Design review: a minibinder for very short patch repair endonuclease

The target is bacterial very short patch repair endonuclease.

Target sequence: MADVHDAPTRSRNMAAIRGADTGPELRIRRALHARGFRYRLHVKTLPGKPDLVFPGLGAVVFINGCFWHGHDCALFKWPKSREDFWRAKISGNIARDAAQFTELRARGWRVARVWDCALRGREKRPFDEVISQLSLWLRSDRPETDLTGRGAE

Starting binder sequence: QLRVIRDIKKGKVFVLYKEKKSYKVIKAIADPKGKVEIKIITISKKDFKKLKKLIKSKNKKEALKLIKKLFKKQ

Structure prediction before any mutation:
Amino acid sequence: MADVHDAPTRSRNMAAIRGADTGPELRIRRALHARGFRYRLHVKTLPGKPDLVFPGLGAVVFINGCFWHGHDCALFKWPKSREDFWRAKISGNIARDAAQFTELRARGWRVARVWDCALRGREKRPFDEVISQLSLWLRSDRPETDLTGRGAE
Amino acid sequence: QLRVIRDIKKGKVFVLYKEKKSYKVIKAIADPKGKVEIKIITISKKDFKKLKKLIKSKNKKEALKLIKKLFKKQ
């Protein structure tokens, strides 16, 4: 039998799959959409290929894994094996992020980063709190924000 | 532990680490297109401790001065 999911069935299956560790991007997208925000995906021409782009607000949002992006928080630990490789790889990612952030800002984009430590781990924040703060920032004129776990600076 | 120094306007990031008995600084330089260049130098224990102290005290200007001097020595 072909894999057939009507709309209600697919919606439940997708929610179950995402609740089983599908990642924070879809969770954030759905919450923002429910609050009336409209975004674009796959805007490949922007530096860093932001996860969410809000052209009408002049804003972009990055949803960052703390390990891959070298975030100084409770979720980040340098690997104990292949140390030279990982240190170079993560250092390069940090530099790339900074260069792309600077270019986005120079083009007039407002930039938010939602860090994984805000959403999981021992220092996570309530999801509704994170989404409310992101929503307030999106509706503001502030140029930048970082949404982090409670222990990150 | 904070071991990263950012010189954001110049697209530069410096990362300090100790590997066994070797004290190292990574310089990573990137452009907005995502091209990254990496250089790693080994420094003395004395200089490494000095850098750590400057970073912990948030003395970014002096930390960058020392880092630039160390890369010129190589």

All structures here are computed, and every change in binding reflects a prediction about the modelled interface rather than a measurement.

Carrying L to Y at position 2, the binder is predicted to bind less well than the starting design. L2, in a loop, rests against target D72. The tyrosine instead lies against target W78 and R87 and hydrogen bonds to R87, while binder V15 loses touch with target S91. The new contacts look attractive, but apparently do not repay the rearrangement.

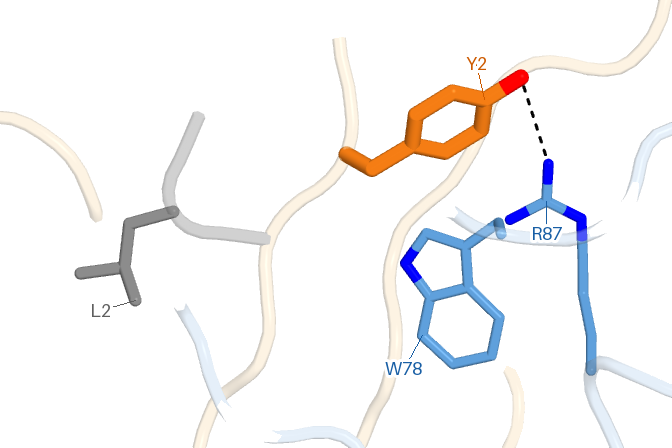
L to Y at position 2 beside target W78 and R87, with the old binder laid onto the new pose, the old side chain gray, the new one orange and target residues blue. Here and below, any dashes link polar atoms that lie close in one sampled model; the discussion ignores those that don't recur across predictions.

Grafting V to L at position 13 onto the running best, still the starting design, leaves its predicted grip about the same. V13, on the second strand, meets target I94 and A95, and leucine also reaches S91. Binder I38 and I40 settle against the same target helix, but binder V15 parts from W78 and S91, and binder A28 from S91. The extra bulk seems only to redistribute the packing, and V13 stays.

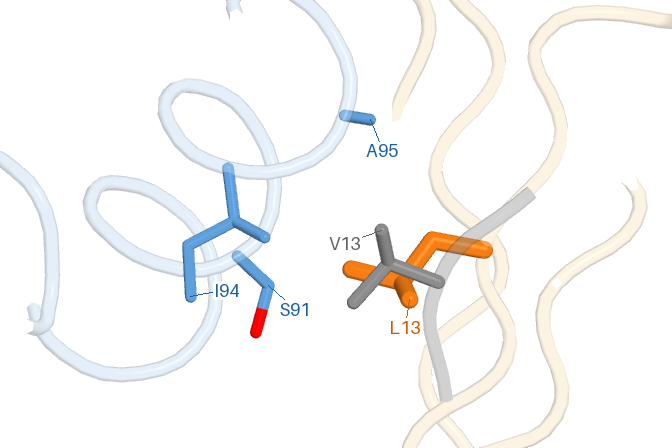
V to L at position 13, with target S91, I94 and A95.

Predicted binding after G to Q at position 34 is far weaker. G34, on the fourth strand, hydrogen bonds through its backbone to target R96. With glutamine, the complex has no reliable modelled arrangement, so its contacts cannot explain the loss. Glycine adopts backbone shapes that are costly for other residues, which may matter here.

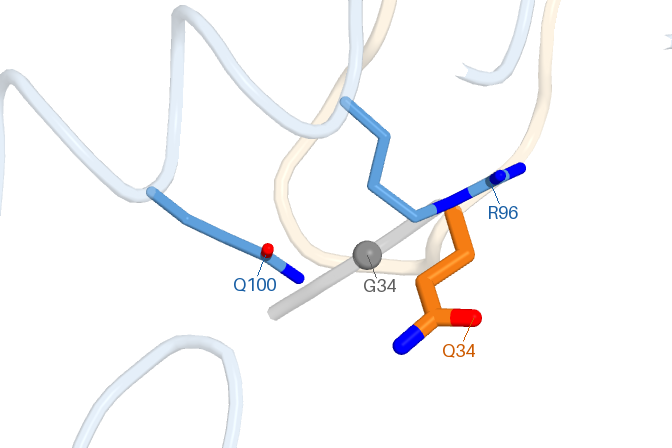
G to Q at position 34, with target R96 and Q100.

The variant with V to M at position 4 is expected to bind more strongly. V4, on the first strand, only grazes target I94, whereas the longer, flexible methionine sits against it, plausibly burying more nonpolar surface. Binder Q1 and I38 also pick up target D72 and A88, although binder V15 leaves S91 and the backbone of binder P32 loses its hydrogen bond to Q100. M4 is carried forward.

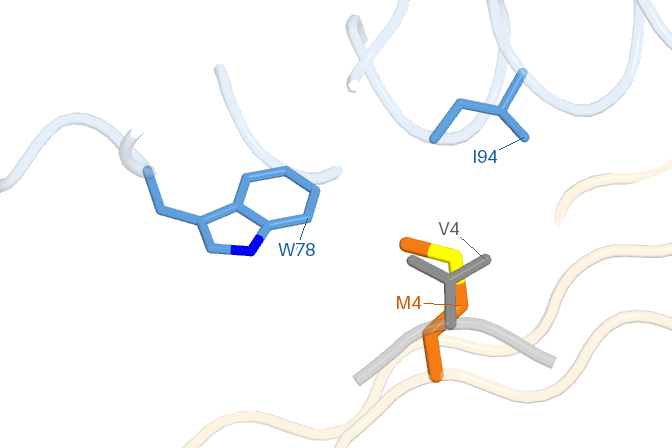
V to M at position 4, with target W78 and I94.

Relative to the running best, I to V at position 40 is predicted to bind worse. I40, on the fourth strand, just brushes target D84 and A88. Valine, one carbon shorter, keeps no consistent contact, and binder Q1 loses target D72. Even a light touch at this edge seems worth having, so I40 stays.

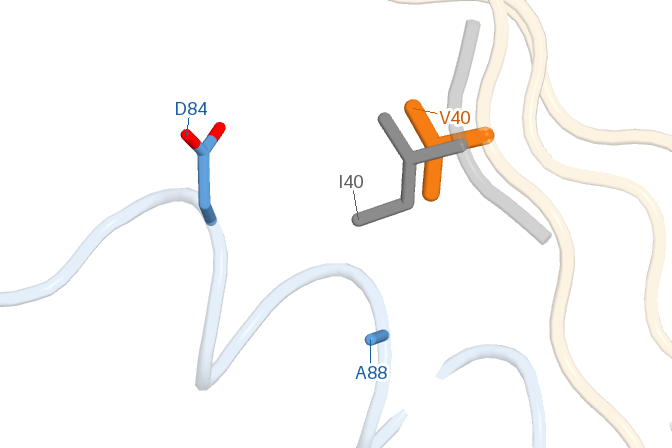
I to V at position 40, with target D84 and A88.

The candidate with I to L at position 26 is expected to bind more avidly than the running best. On the third strand, I26 lies against target R87, and leucine covers both R87 and A88. Binder M4 now also meets target W78, and binder I40 closes on D84. The two isomers are the same size, so moving the branch away from the backbone probably improves the fit to the helix. L26 is kept.

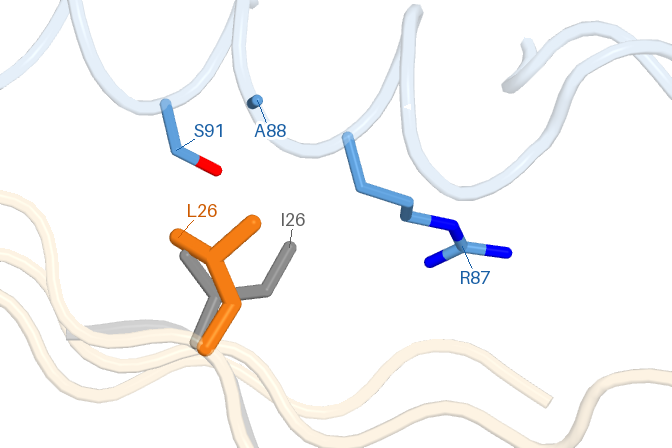
I to L at position 26, with target R87, A88 and S91.

With A to L at position 28, the binder is severely impaired in predicted binding. A28, further along the third strand, sits against target S91. The leucine variant yields no dependable placement on the target. A likely reading is that sheet and helix approach so closely here that a methyl group fits and leucine does not.

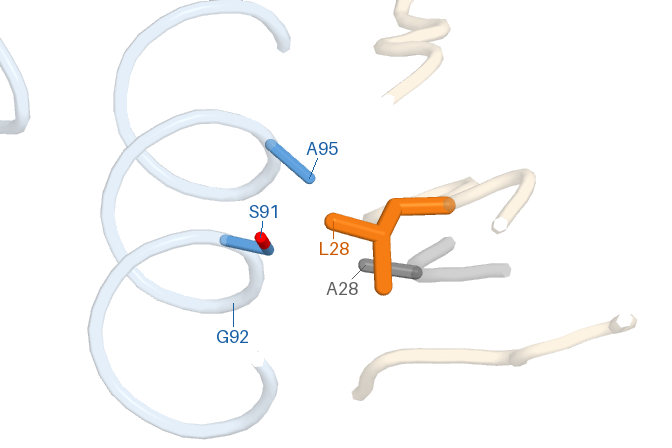
A to L at position 28, with target S91, G92 and A95.

Introducing I to T at position 8 together with P to N at position 32 leaves the modelled grip essentially unchanged. Both are loop positions. Threonine touches target A98 just as isoleucine does. In this comparison P32 lies against target E103 and shows its apparently marginal backbone hydrogen bond to Q100, while asparagine only skims E103. The loops seem tolerant, although opposing effects could cancel, and neither substitution is kept.

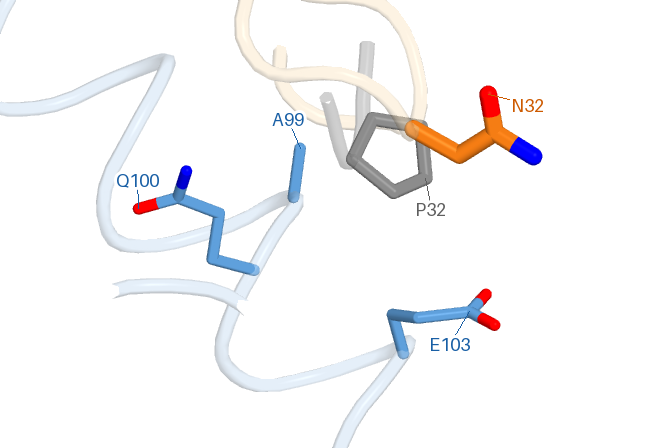
P to N at position 32, with target A99, Q100 and E103.

Computed binding after I to L at position 29 is about the same. Either side chain at this third-strand position hardly reaches target A95. Neighbouring strand residues point in opposite directions, so position 29 probably faces away from the surface that binder A28 and A30 present. I29 remains.

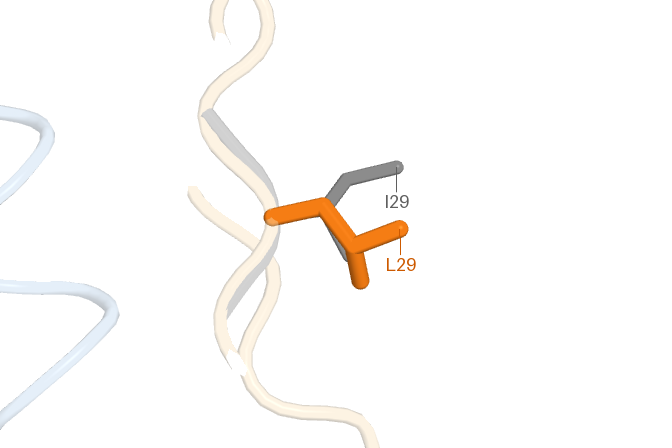
I to L at position 29, with no target residue close enough to be drawn.

The variant with G to D at position 34 is predicted to bind less strongly. Aspartate preserves the backbone hydrogen bond to target R96 but forms no salt bridge with it, and binder E19 loses contact with target E83. A negative charge near an arginine is therefore no guarantee of a gain. The contacts leave the loss largely unexplained, and G34 stays.

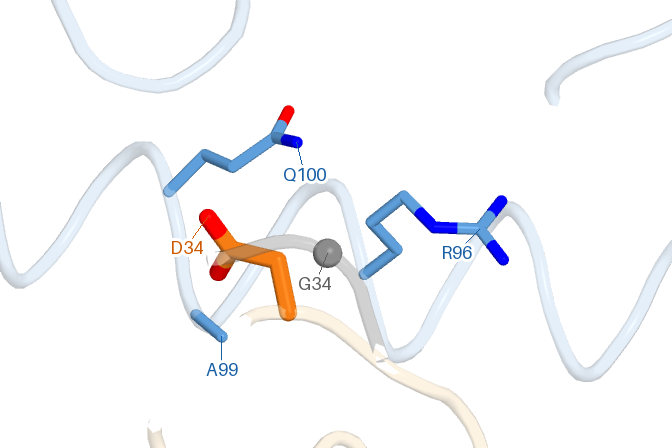
G to D at position 34, with target R96, A99 and Q100.

Against the running best, Y to W at position 17 combined with E to Q at position 19 is expected to bind better. Both lie on the second strand. Tryptophan gives up the tyrosine's hydrogen bond to target D84 but still lies against D84 and R87, offering a broader ring to the arginine. E19 touches target E83 and holds a like charge near D84, whereas neutral glutamine only grazes them. Better packing or less repulsion could be responsible, and this candidate cannot separate the two. Both substitutions are carried forward.

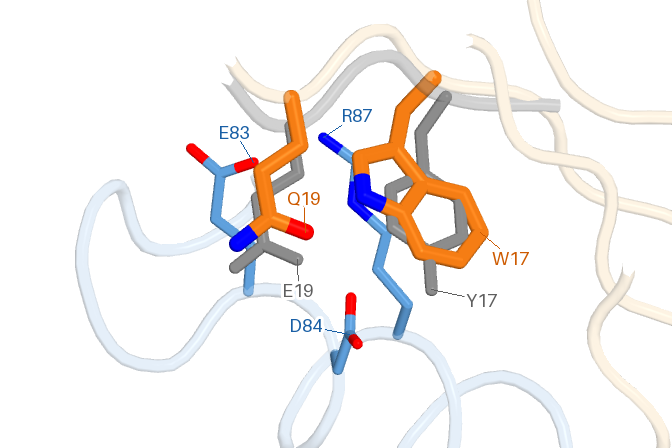
Y to W at position 17 and E to Q at position 19, with target E83, D84 and R87.

The candidate with G to A at position 11 is predicted to hold the target more tightly than the running best. G11, on the second strand, scarcely meets target A95, A98 and A99. The added methyl group nestles against A98 and A99, a small nonpolar patch that plausibly suits it. Binder V13 gains target S91, while binder A30 and P32 lose R96 and E103, respectively. A11 is kept.

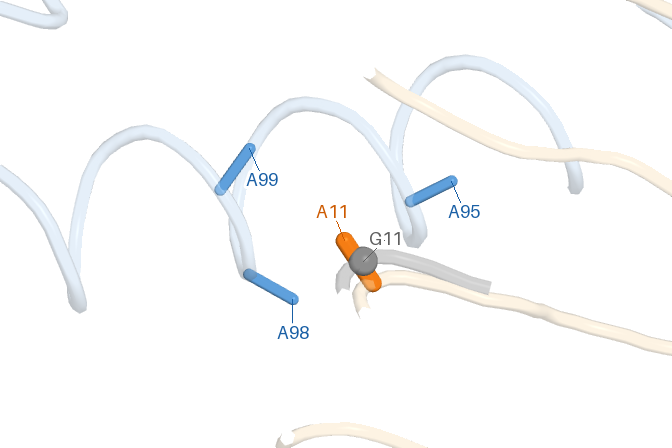
G to A at position 11, with target A95, A98 and A99.

Carrying Q to R at position 19 and G to Y at position 34, the binder is about unchanged in predicted binding. Arginine replaces the glutamine's faint contacts with a salt bridge to target D84. Tyrosine keeps the backbone bond to target R96 and spreads across P47, R96, A99, Q100 and E103, and binder L2 meets target D72 and F76. The richer interface brings no net gain, perhaps because one substitution offsets the other, and neither is kept. The tyrosine does suggest that simple lack of room cannot explain the glutamine and aspartate results at position 34.

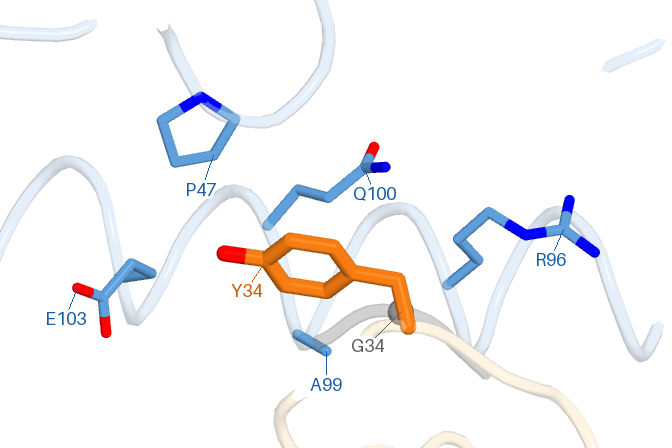
G to Y at position 34, with target P47, R96, A99, Q100 and E103.

Grafting T to L at position 42 onto the running best makes little difference to its predicted grip. Neither residue at this fourth-strand position has lasting contact with the target, although binder Q19 now touches target E83. The added nonpolar surface seems to have nothing to rest on, and T42 stays.

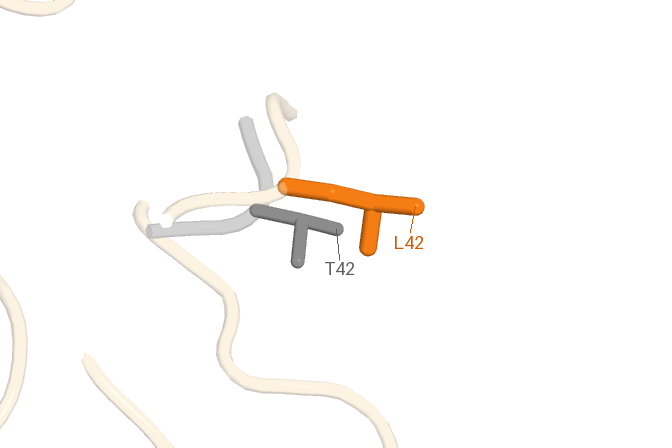
T to L at position 42, with no target residue near enough to be shown.

Predicted binding after V to W at position 13 is weaker. Tryptophan meets the same target residues as valine, S91, I94 and A95, and binder Q19, L26 and A30 gain contacts. However, binder M4 loses target W78, binder I8 loses A98, and binder R6 loses its hydrogen bond to the backbone of G70. The large ring probably pushes the first strand and its loop away, exceeding a space that tolerates leucine.

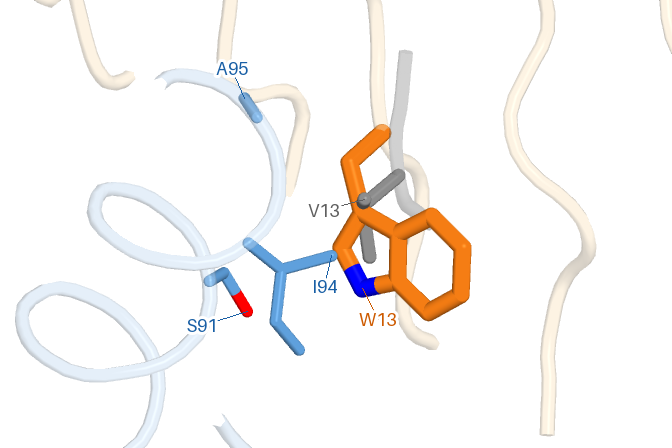
V to W at position 13, with target S91, I94 and A95.

The variant with Q to E at position 19 is expected to bind about as strongly as the running best. Glutamate restores a negative charge near target E83 and D84, which glutamine only skims, with no evident penalty. This suggests that the earlier paired gain comes mainly from W17, although A11 has been added since. Q19 stays.

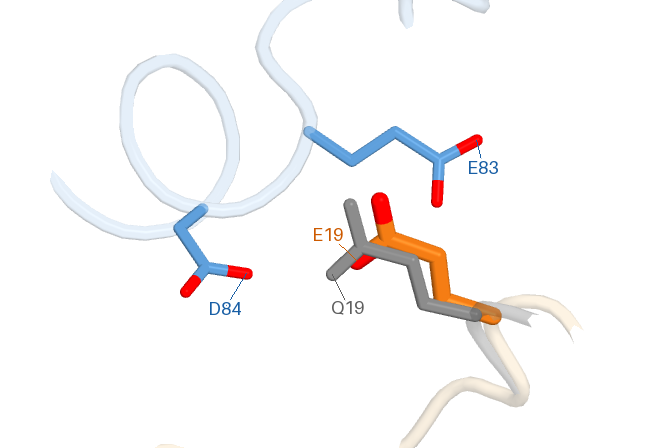
Q to E at position 19, with target E83 and D84.

The best design overall carries V to M at position 4, G to A at position 11, Y to W at position 17, E to Q at position 19 and I to L at position 26. It is predicted to bind far better than the start, with a confidently modelled interface.

Final binder sequence: QLRMIRDIKKAKVFVLWKQKKSYKVLKAIADPKGKVEIKIITISKKDFKKLKKLIKSKNKKEALKLIKKLFKKQ

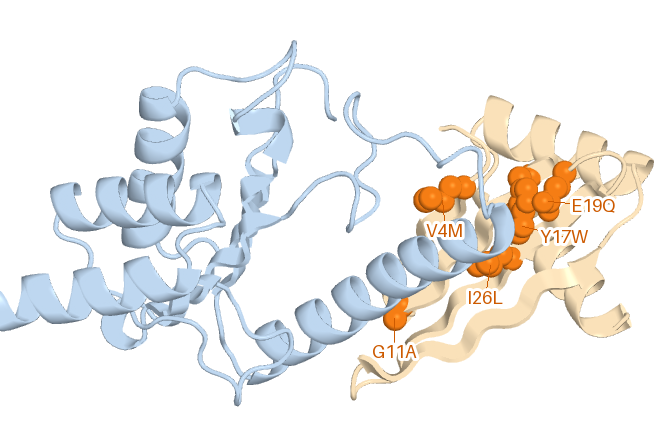
The whole final complex, with the target pale blue, the binder pale orange and the side chains that differ from the start as orange spheres.

For this target, the predictions favor a sheet laid along the helix from E83 to E103, with side chains sized to the gap. On the binder, they favor small residues at 11 and 28, where alanine meets target A98 and A99 or S91, and a medium aliphatic residue at 13 against target I94 and A95. Longer nonpolar side chains suit other sites: methionine at 4 against target W78 and I94, leucine at 26 against R87 and A88, isoleucine at 40 by D84, and probably tryptophan at 17 over R87. Binder V15, A30, V36 and I38 complete the packing. The polar anchors are binder R6 to the backbone of target G70, binder K24 to D84, and the backbone of binder G34 to R96.

The predictions argue against added bulk at binder position 28, a large ring at 13, shortening 40, tyrosine at 2, and glutamine or aspartate at 34. Positions 19, 29 and 42, and possibly 8 and 32, appear tolerant of the substitutions tried. Throughout, they favor modest gains in fit over extra contacts that disturb the neighbouring packing.